A binder for this site on the protein component of ribonuclease P from a Peptococcaceae bacterium faced two kinds of chemistry: a sheet carrying valines and tyrosines, and flanking helices rich in positively charged lysine and arginine.

Target sequence: MGCFNILKKRRDFRKTYAGGKVVADGHLVIYYKANNLGISRFGFSVSKKVGCAVKRNKVRRILKEICRKNQEKFLNGRDYVIVSRPGIVGKSYQKVSEILLSNLRRLG

Starting nanobody sequence: QVQLVESGGGVVQAGGSLRLSCAASGSISSISVMAWYRQAPGNVRRLVAAIRPNGVILNYEDSVRGRFTISRDNAENTVSLQMNSLKPEDTAIYYCNVFDIEDSDDDLDDSWGQGTQVTVSS

Predicted structure:
Amino acid sequence: MGCFNILKKRRDFRKTYAGGKVVADGHLVIYYKANNLGISRFGFSVSKKVGCAVKRNKVRRILKEICRKNQEKFLNGRDYVIVSRPGIVGKSYQKVSEILLSNLRRLG
Amino acid sequence: QVQLVESGGGVVQAGGSLRLSCAASGSISSISVMAWYRQAPGNVRRLVAAIRPNGVILNYEDSVRGRFTISRDNAENTVSLQMNSLKPEDTAIYYCNVFDIEDSDDDLDDSWGQGTQVTVSS
């Protein structure tokens, strides 16, 4: 059993962007950086070009749920920031899950 | 708005080399990461290599590490991909892209060029 930990502080997003590694496809960009906490934390960034606040919140909720359910597929001890491109809008949970999870195989 | 023009693709035999180039024009942030993606038939577009504004390489896809070299010229807003020891598996349409590393709910968009085809024959 593992707690699902959210990355909330702007400083931690900034550190992950600036010093982290990246995997990406045409829909998502995933930055990740080792932390010294022994746990992984997840941050979500949805472009304003995705649409209105309702659409952005829906995308954010979908990405969060996928990460929560699939924590074991991520490297441990990392801060992750998952950024979505506008093309993700309108895709089903299953399709977004396939997209996100396919990137995780490349973490290593 | 950013316009991206890829060039340098072609047909080459396995073991050969190609150099791809991408000219970016329009509003390019000084903090933008420049990257090469590729899309093989029946597959999704995936990141191959990415490079920070300061020239630090963010990543290479494992299958190209040691064979491909990404570089950028900030004065000309260009990114290049030197591809050596090419294999049939490298056959794909190659796209460049630019994305910011700002620390906010930010401004990623779906701006893609037409890409440049690389075909590696055995």

All structures were computed, and each effect reflects a model's assessment of the interface, not a measurement. Numbering is sequential along each chain, not an antibody scheme. Substituted residues always belong to the nanobody, and their contact partners to the target. Each variant was built on and compared with the reference, the best design up to then.

## Variant 1

Phenylalanine went in place of Asn97, which hydrogen-bonded to the target's Arg85, and tyrosine in place of Asp105, which grazed Ser45 and Lys48. The variant ranked worse and had no reliable pose. Losing polar groups beside basic residues may have hurt.

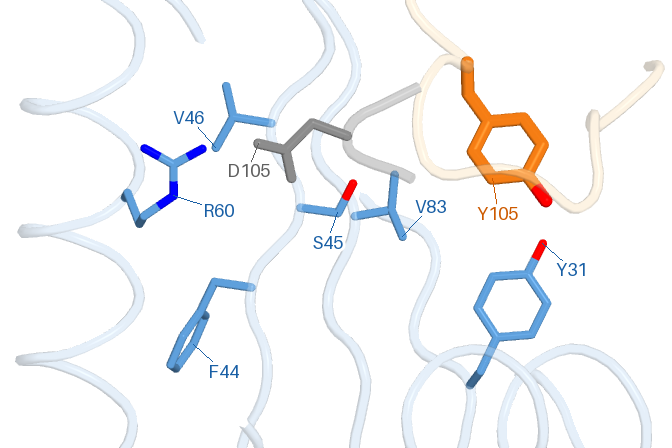
Tyrosine in place of Asp105, overlaid on the earlier pose near target Ser45 and Val46, with the old side chain gray, the new orange and target residues blue. These views use one predicted model apiece and draw its polar contacts as dashes; only those that persist from model to model count as bonds in the text.

## Variant 2

This variant had tyrosine in place of Leu58, serine in place of Asp107 and phenylalanine in place of Leu108. Leu58 had rested on the target's Val22, Asp107 had brushed Ser47 and Lys49, and Leu108 had lain against Val29, Val83 and Arg85.

It ranked about the same and was not kept. In a different pose, Tyr58 hydrogen-bonded to the target's Arg14, Ser107 met Lys48, and Phe108 lay against Tyr17, Tyr31, Ser45 and Val83, apparently an even trade.

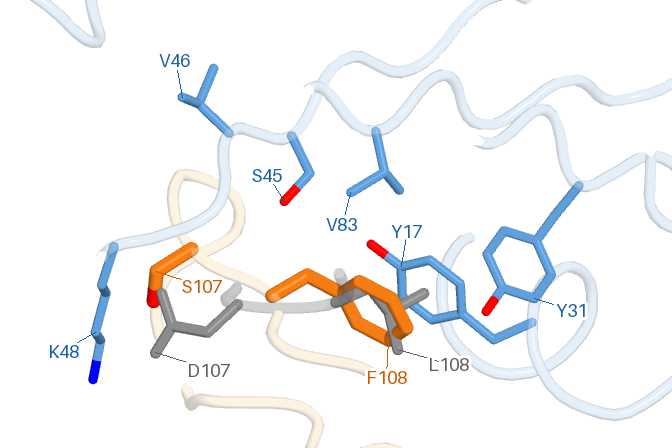
Phenylalanine in place of Leu108 and serine in place of Asp107 near target Tyr17, Tyr31 and Lys48, with the old binder overlaid on the new pose.

## Variant 3

Methionine was put in place of Ile101, which touched the target's Tyr31, phenylalanine again in place of Leu108, and tyrosine in place of Asp110, which contacted Pro86 and the Gly87 backbone. A weaker binder was expected. With no trustworthy pose, the cause stayed unclear.

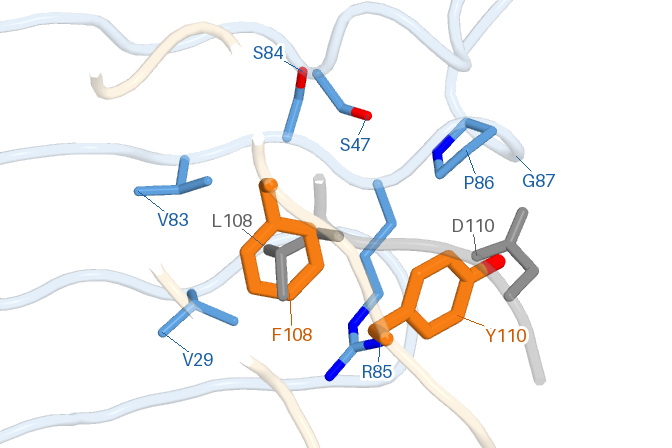
Phenylalanine in place of Leu108 and tyrosine in place of Asp110, overlaid on the earlier pose near target Val83, Arg85 and Pro86.

## Variant 4

Isoleucine went in place of Asn59, which hydrogen-bonded to the target's Val22 backbone, tyrosine in place of Ser104, which skimmed Ser45, and threonine in place of the valine-packing Leu108. This ranked far worse, and its placement was uncertain. Isoleucine lacks asparagine's amide and threonine offers less nonpolar surface than leucine, so either could have contributed.

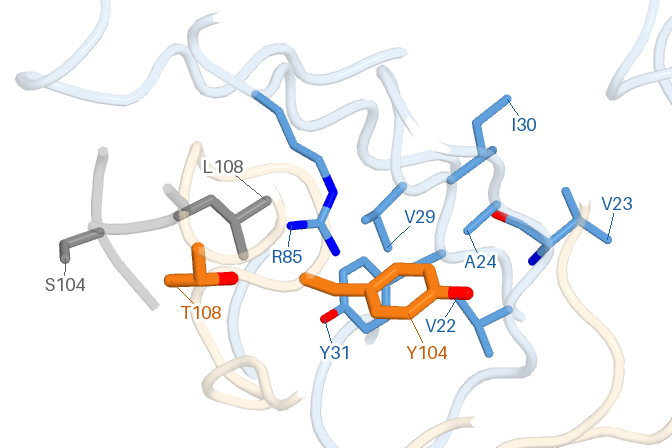
Threonine in place of Leu108 and tyrosine in place of Ser104, overlaid on the earlier pose with target Val29, Tyr31 and Arg85.

## Variant 5

Leucine stood in place of Arg52, glycine in place of Asp105 and valine in place of Asp106. Arg52, in CDR2, had hydrogen-bonded to the target's backbone at Tyr17, Ala18 and Gly20; Asp105 had grazed Lys48, and Asp106's backbone had bonded to Ser47 and Lys48.

The variant ranked worse, without a dependable pose. Leucine cannot donate arginine's hydrogen bonds, one plausible cause.

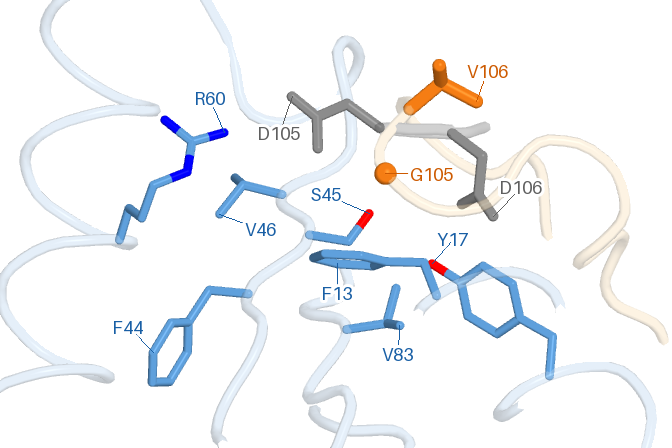
Glycine in place of Asp105 and valine in place of Asp106, overlaid on the earlier pose near target Tyr17, Ser45 and Val46.

## Variant 6

Tyrosine went in place of Phe99, which lay on the target's Val29 and Tyr31, and glutamate in place of both Ser104 and Asp107, which only brushed the target. The variant ranked better and became the reference.

Tyr99 still packed on the target's Tyr31 and now hydrogen-bonded to it, while neither glutamate held a steady contact. The nanobody's Asp110 gained a salt bridge to Arg85, although its Leu108 left Val29. The hydroxyl and extra negative charge may both have helped.

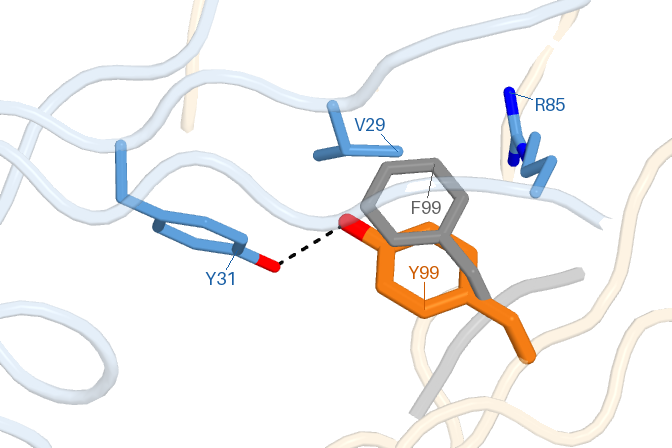
Tyrosine in place of Phe99, with target Val29, Tyr31 and Arg85.

## Variant 7

Threonine was tried in place of the backbone-binding Arg52, with tyrosine in place of Ile101, which now sat against the target's Tyr17 and Tyr31. A much weaker binder was expected, and no credible pose emerged. Threonine probably lacked reach, and the new ring may have been crowded.

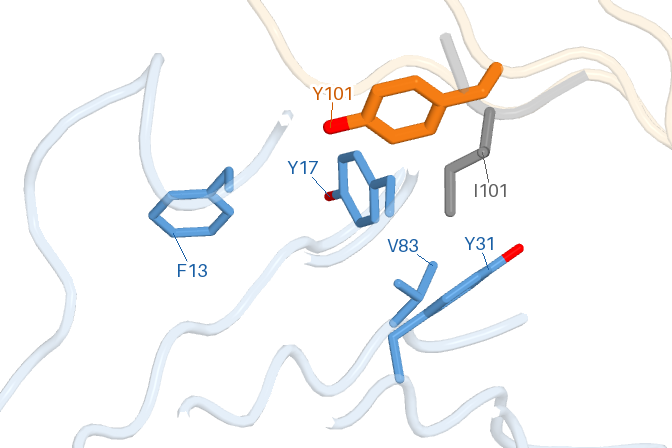
Tyrosine in place of Ile101, overlaid on the earlier pose near target Tyr17 and Tyr31.

## Variant 8

Tryptophan went in place of Arg52, which bonded to the target's Tyr17 and Ala18 backbone, and glutamate in place of Asp110, the partner of Arg85. The pair ranked far worse and could not be placed reliably. Charge was conserved at 110, making arginine's loss the more obvious suspect, though side-chain length could also matter.

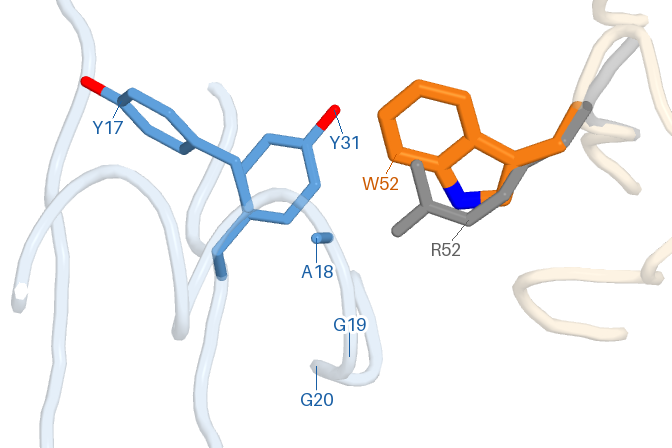
Tryptophan in place of Arg52, overlaid on the earlier pose near target Tyr17, Ala18 and Gly20.

## Variant 9

Valine was put in place of both Asn59 and Tyr99, which hydrogen-bonded to the target's Val22 and Tyr31 respectively. The ranking was far worse and the pose uncertain, perhaps because valine's side chain can make neither bond.

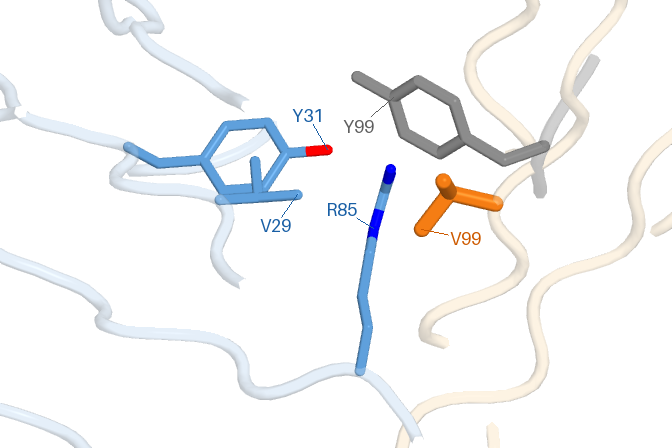
Valine in place of Tyr99, with target Val29, Tyr31 and Arg85.

## Variant 10

CDR3 received asparagine in place of Asp105, leucine in place of Asp106 and lysine in place of Glu107. The aspartates had grazed the target's Lys48; Glu107 had no steady partner. Much weaker binding was expected, with no dependable pose. Turning this acidic stretch positive probably removed attraction to the nearby lysines.

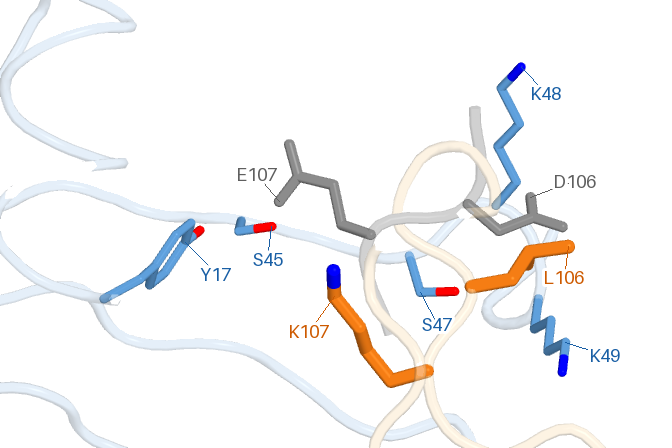
Leucine in place of Asp106 and lysine in place of Glu107, overlaid on the earlier pose near target Lys48 and Lys49.

## Variant 11

Glycine went in place of Asn59, which contacted the target's Val22, and glutamine in place of Leu108, which rested on Val83. The variant ranked worse. Neither new residue kept a steady contact, suggesting that glycine was too small and glutamine too polar.

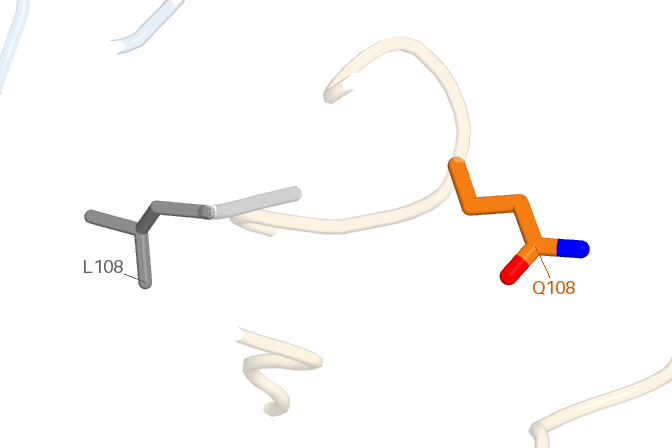
Glutamine in place of Leu108, with the old binder overlaid on the new pose and no target residue close enough to draw.

## Variant 12

Serine stood in place of Arg52, glycine in place of Leu58 and glutamate in place of Asp109. The old residues had held the target's Tyr17–Ala18 backbone, Val22 and Lys49 respectively. A weaker binder was expected.

The pose shifted: Ser52 bonded to the target's Gly20 backbone, while Gly58 and Glu109 only skimmed their old partners. Framework contacts with the target's Ala24 and Gly26 disappeared, and new packing elsewhere apparently did not compensate.

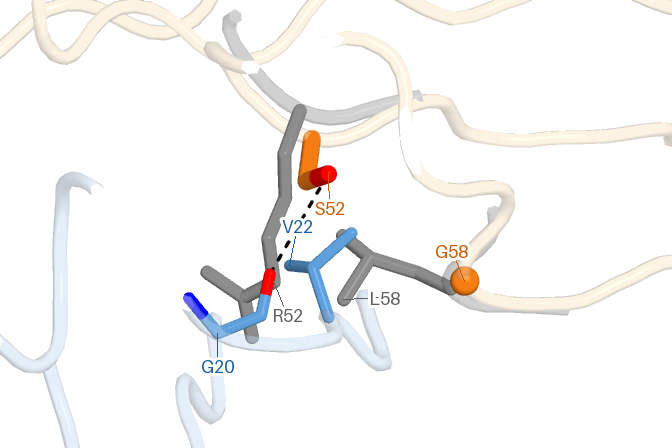
Serine in place of Arg52 and glycine in place of Leu58 near target Gly20 and Val22, with the old binder overlaid on the new pose.

## Variant 13

Isoleucine went in place of both Leu58, which packed on the target's Val22, and the unpartnered Glu107. This ranked worse. In a changed pose, Ile58 merely brushed the target's Ala18, and Ile107 lay against Ser47 and Lys48. That packing may not have offset the lost charge and Val22 contact.

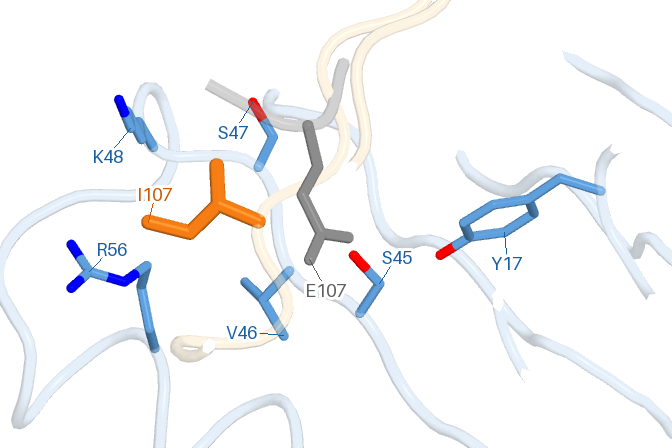
Isoleucine in place of Glu107, with target Ser47 and Lys48.

## Variant 14

This variant had lysine in place of Arg52, leucine in place of Ile101 and valine in place of Asp109. Their partners had been the target's Tyr17–Ala18 backbone, Tyr17 and Tyr31 rings, and Lys49 respectively. It ranked far worse and lacked a reliable pose. Lysine cannot reproduce arginine's flat array of donors, nor valine a salt bridge, but the effects were inseparable.

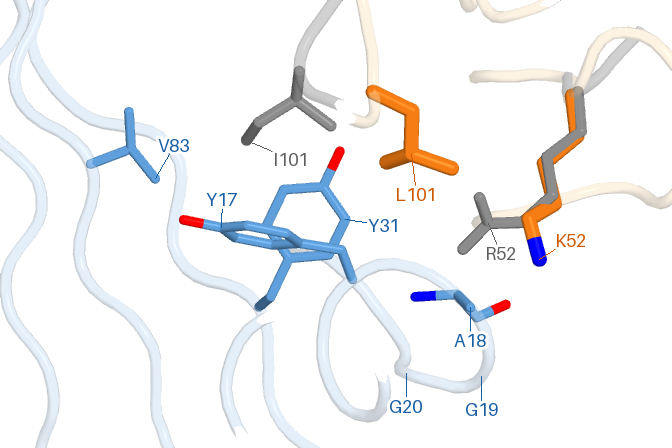
Lysine in place of Arg52 and leucine in place of Ile101, overlaid on the earlier pose near target Tyr17, Ala18 and Tyr31.

## Variant 15

Glutamate went in place of Asp103, which grazed the target's Arg10, and glycine in place of Asp106, which grazed Lys48. Expected to be a much stronger binder, this variant became the reference.

Glu103 formed a salt bridge with the target's Arg14, and Gly106's backbone bonded to Ser45. The nanobody's Glu107 reached the Lys48 backbone and its Leu108 regained Val29. Glutamate's reach and glycine's flexibility may together have seated the loop more closely.

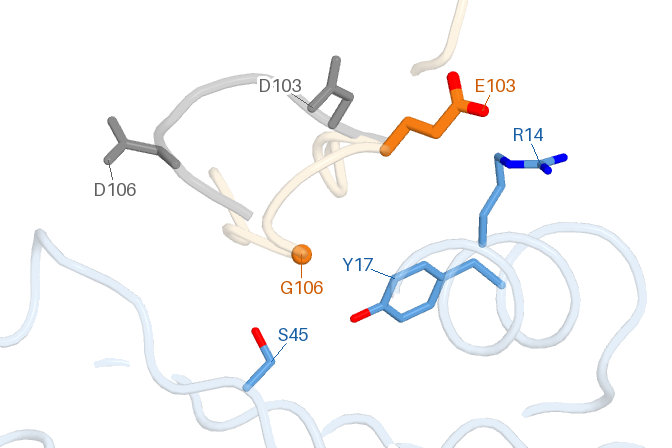
Glycine in place of Asp106 and glutamate in place of Asp103 near target Arg14 and Ser45, with the old binder overlaid on the new pose.

## Variant 16

Threonine was put in place of Ile31 in CDR1 and Val56 in CDR2, neither of which steadily touched the target. The variant ranked better and became the reference. The threonines made no steady contacts either, so contacts did not explain the gain.

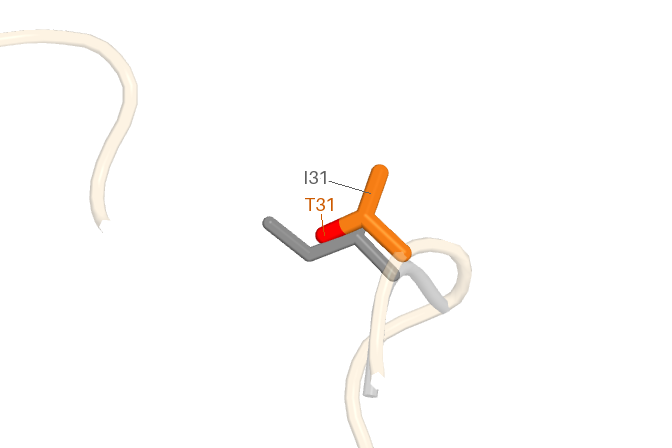
Threonine in place of Ile31, with no target residue close enough to draw.

## Variant 17

Aspartate went in place of Asn97, which brushed the target's Arg85, and tyrosine in place of Asp105, now salt-bridged to Lys48. The result ranked far worse.

Asp97 gained a salt bridge to the target's Arg85, but Tyr105 only skimmed Ser45 and Lys48. The nanobody's Leu58 and Tyr99 lost packing, and its Gly106 lost the Ser45 bond. These losses probably outweighed the new bridge.

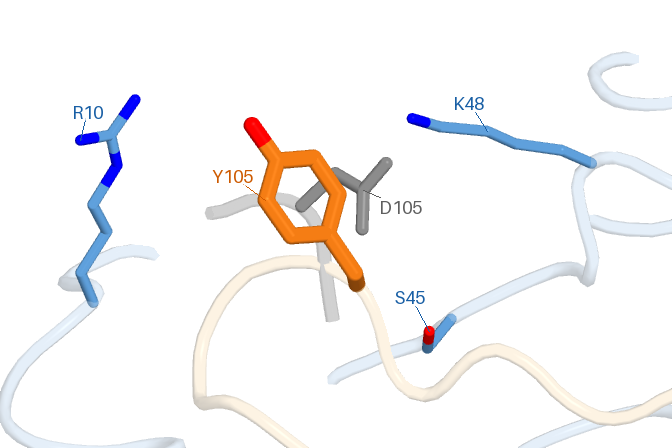
Tyrosine in place of Asp105, with target Arg10, Ser45 and Lys48.

## What the predictions favored

Variant 16 was the overall best, ranking far better than the start with a confidently modelled interface. It carried Thr31, Thr56, Tyr99, Glu103, Glu104, Gly106 and Glu107.

Final sequence: QVQLVESGGGVVQAGGSLRLSCAASGSISSTSVMAWYRQAPGNVRRLVAAIRPNGTILNYEDSVRGRFTISRDNAENTVSLQMNSLKPEDTAIYYCNVYDIEEEDGELDDSWGQGTQVTVSS

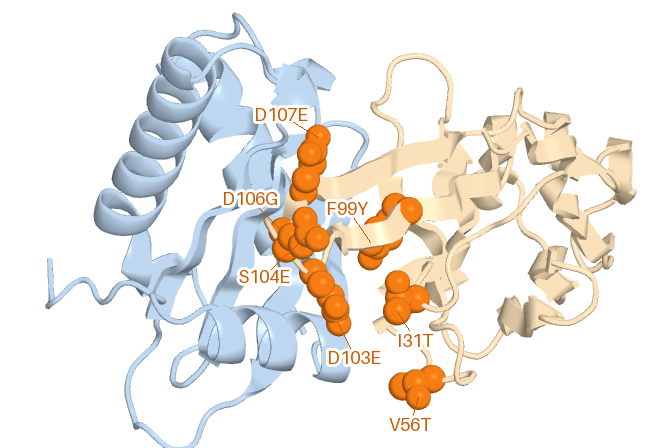
The final complex, with the target pale blue, the binder pale orange and side chains differing from the start as orange spheres.

Every variant combined substitutions, so individual preferences remained inferences. The predictions favored hydrogen-bond partners for the target's exposed backbone: the nanobody's Arg52 at Tyr17, Ala18 and Gly20, and Asn59 at Val22. The unchanged framework residues Arg45 and Leu47 added backbone bonds to the target's Gly26 and Ala24.

On the nonpolar patch, they favored the nanobody's Leu58 against Val22, Tyr99 and Ile101 against Tyr31, and Leu108 against Val29 and Val83. At the basic rim they favored an acidic CDR3, with Asp105, Asp109 and Asp110 paired to the target's Lys48, Lys49 and Arg85, and a glycine at 106 beside Ser45.

The changes to avoid, by these predictions, were replacing the nanobody's Arg52 or Asn59, putting polar residues at 108, and trading CDR3 carboxylates for bulky or positive side chains. An extra salt bridge was no assurance of a better ranking when existing contacts were lost.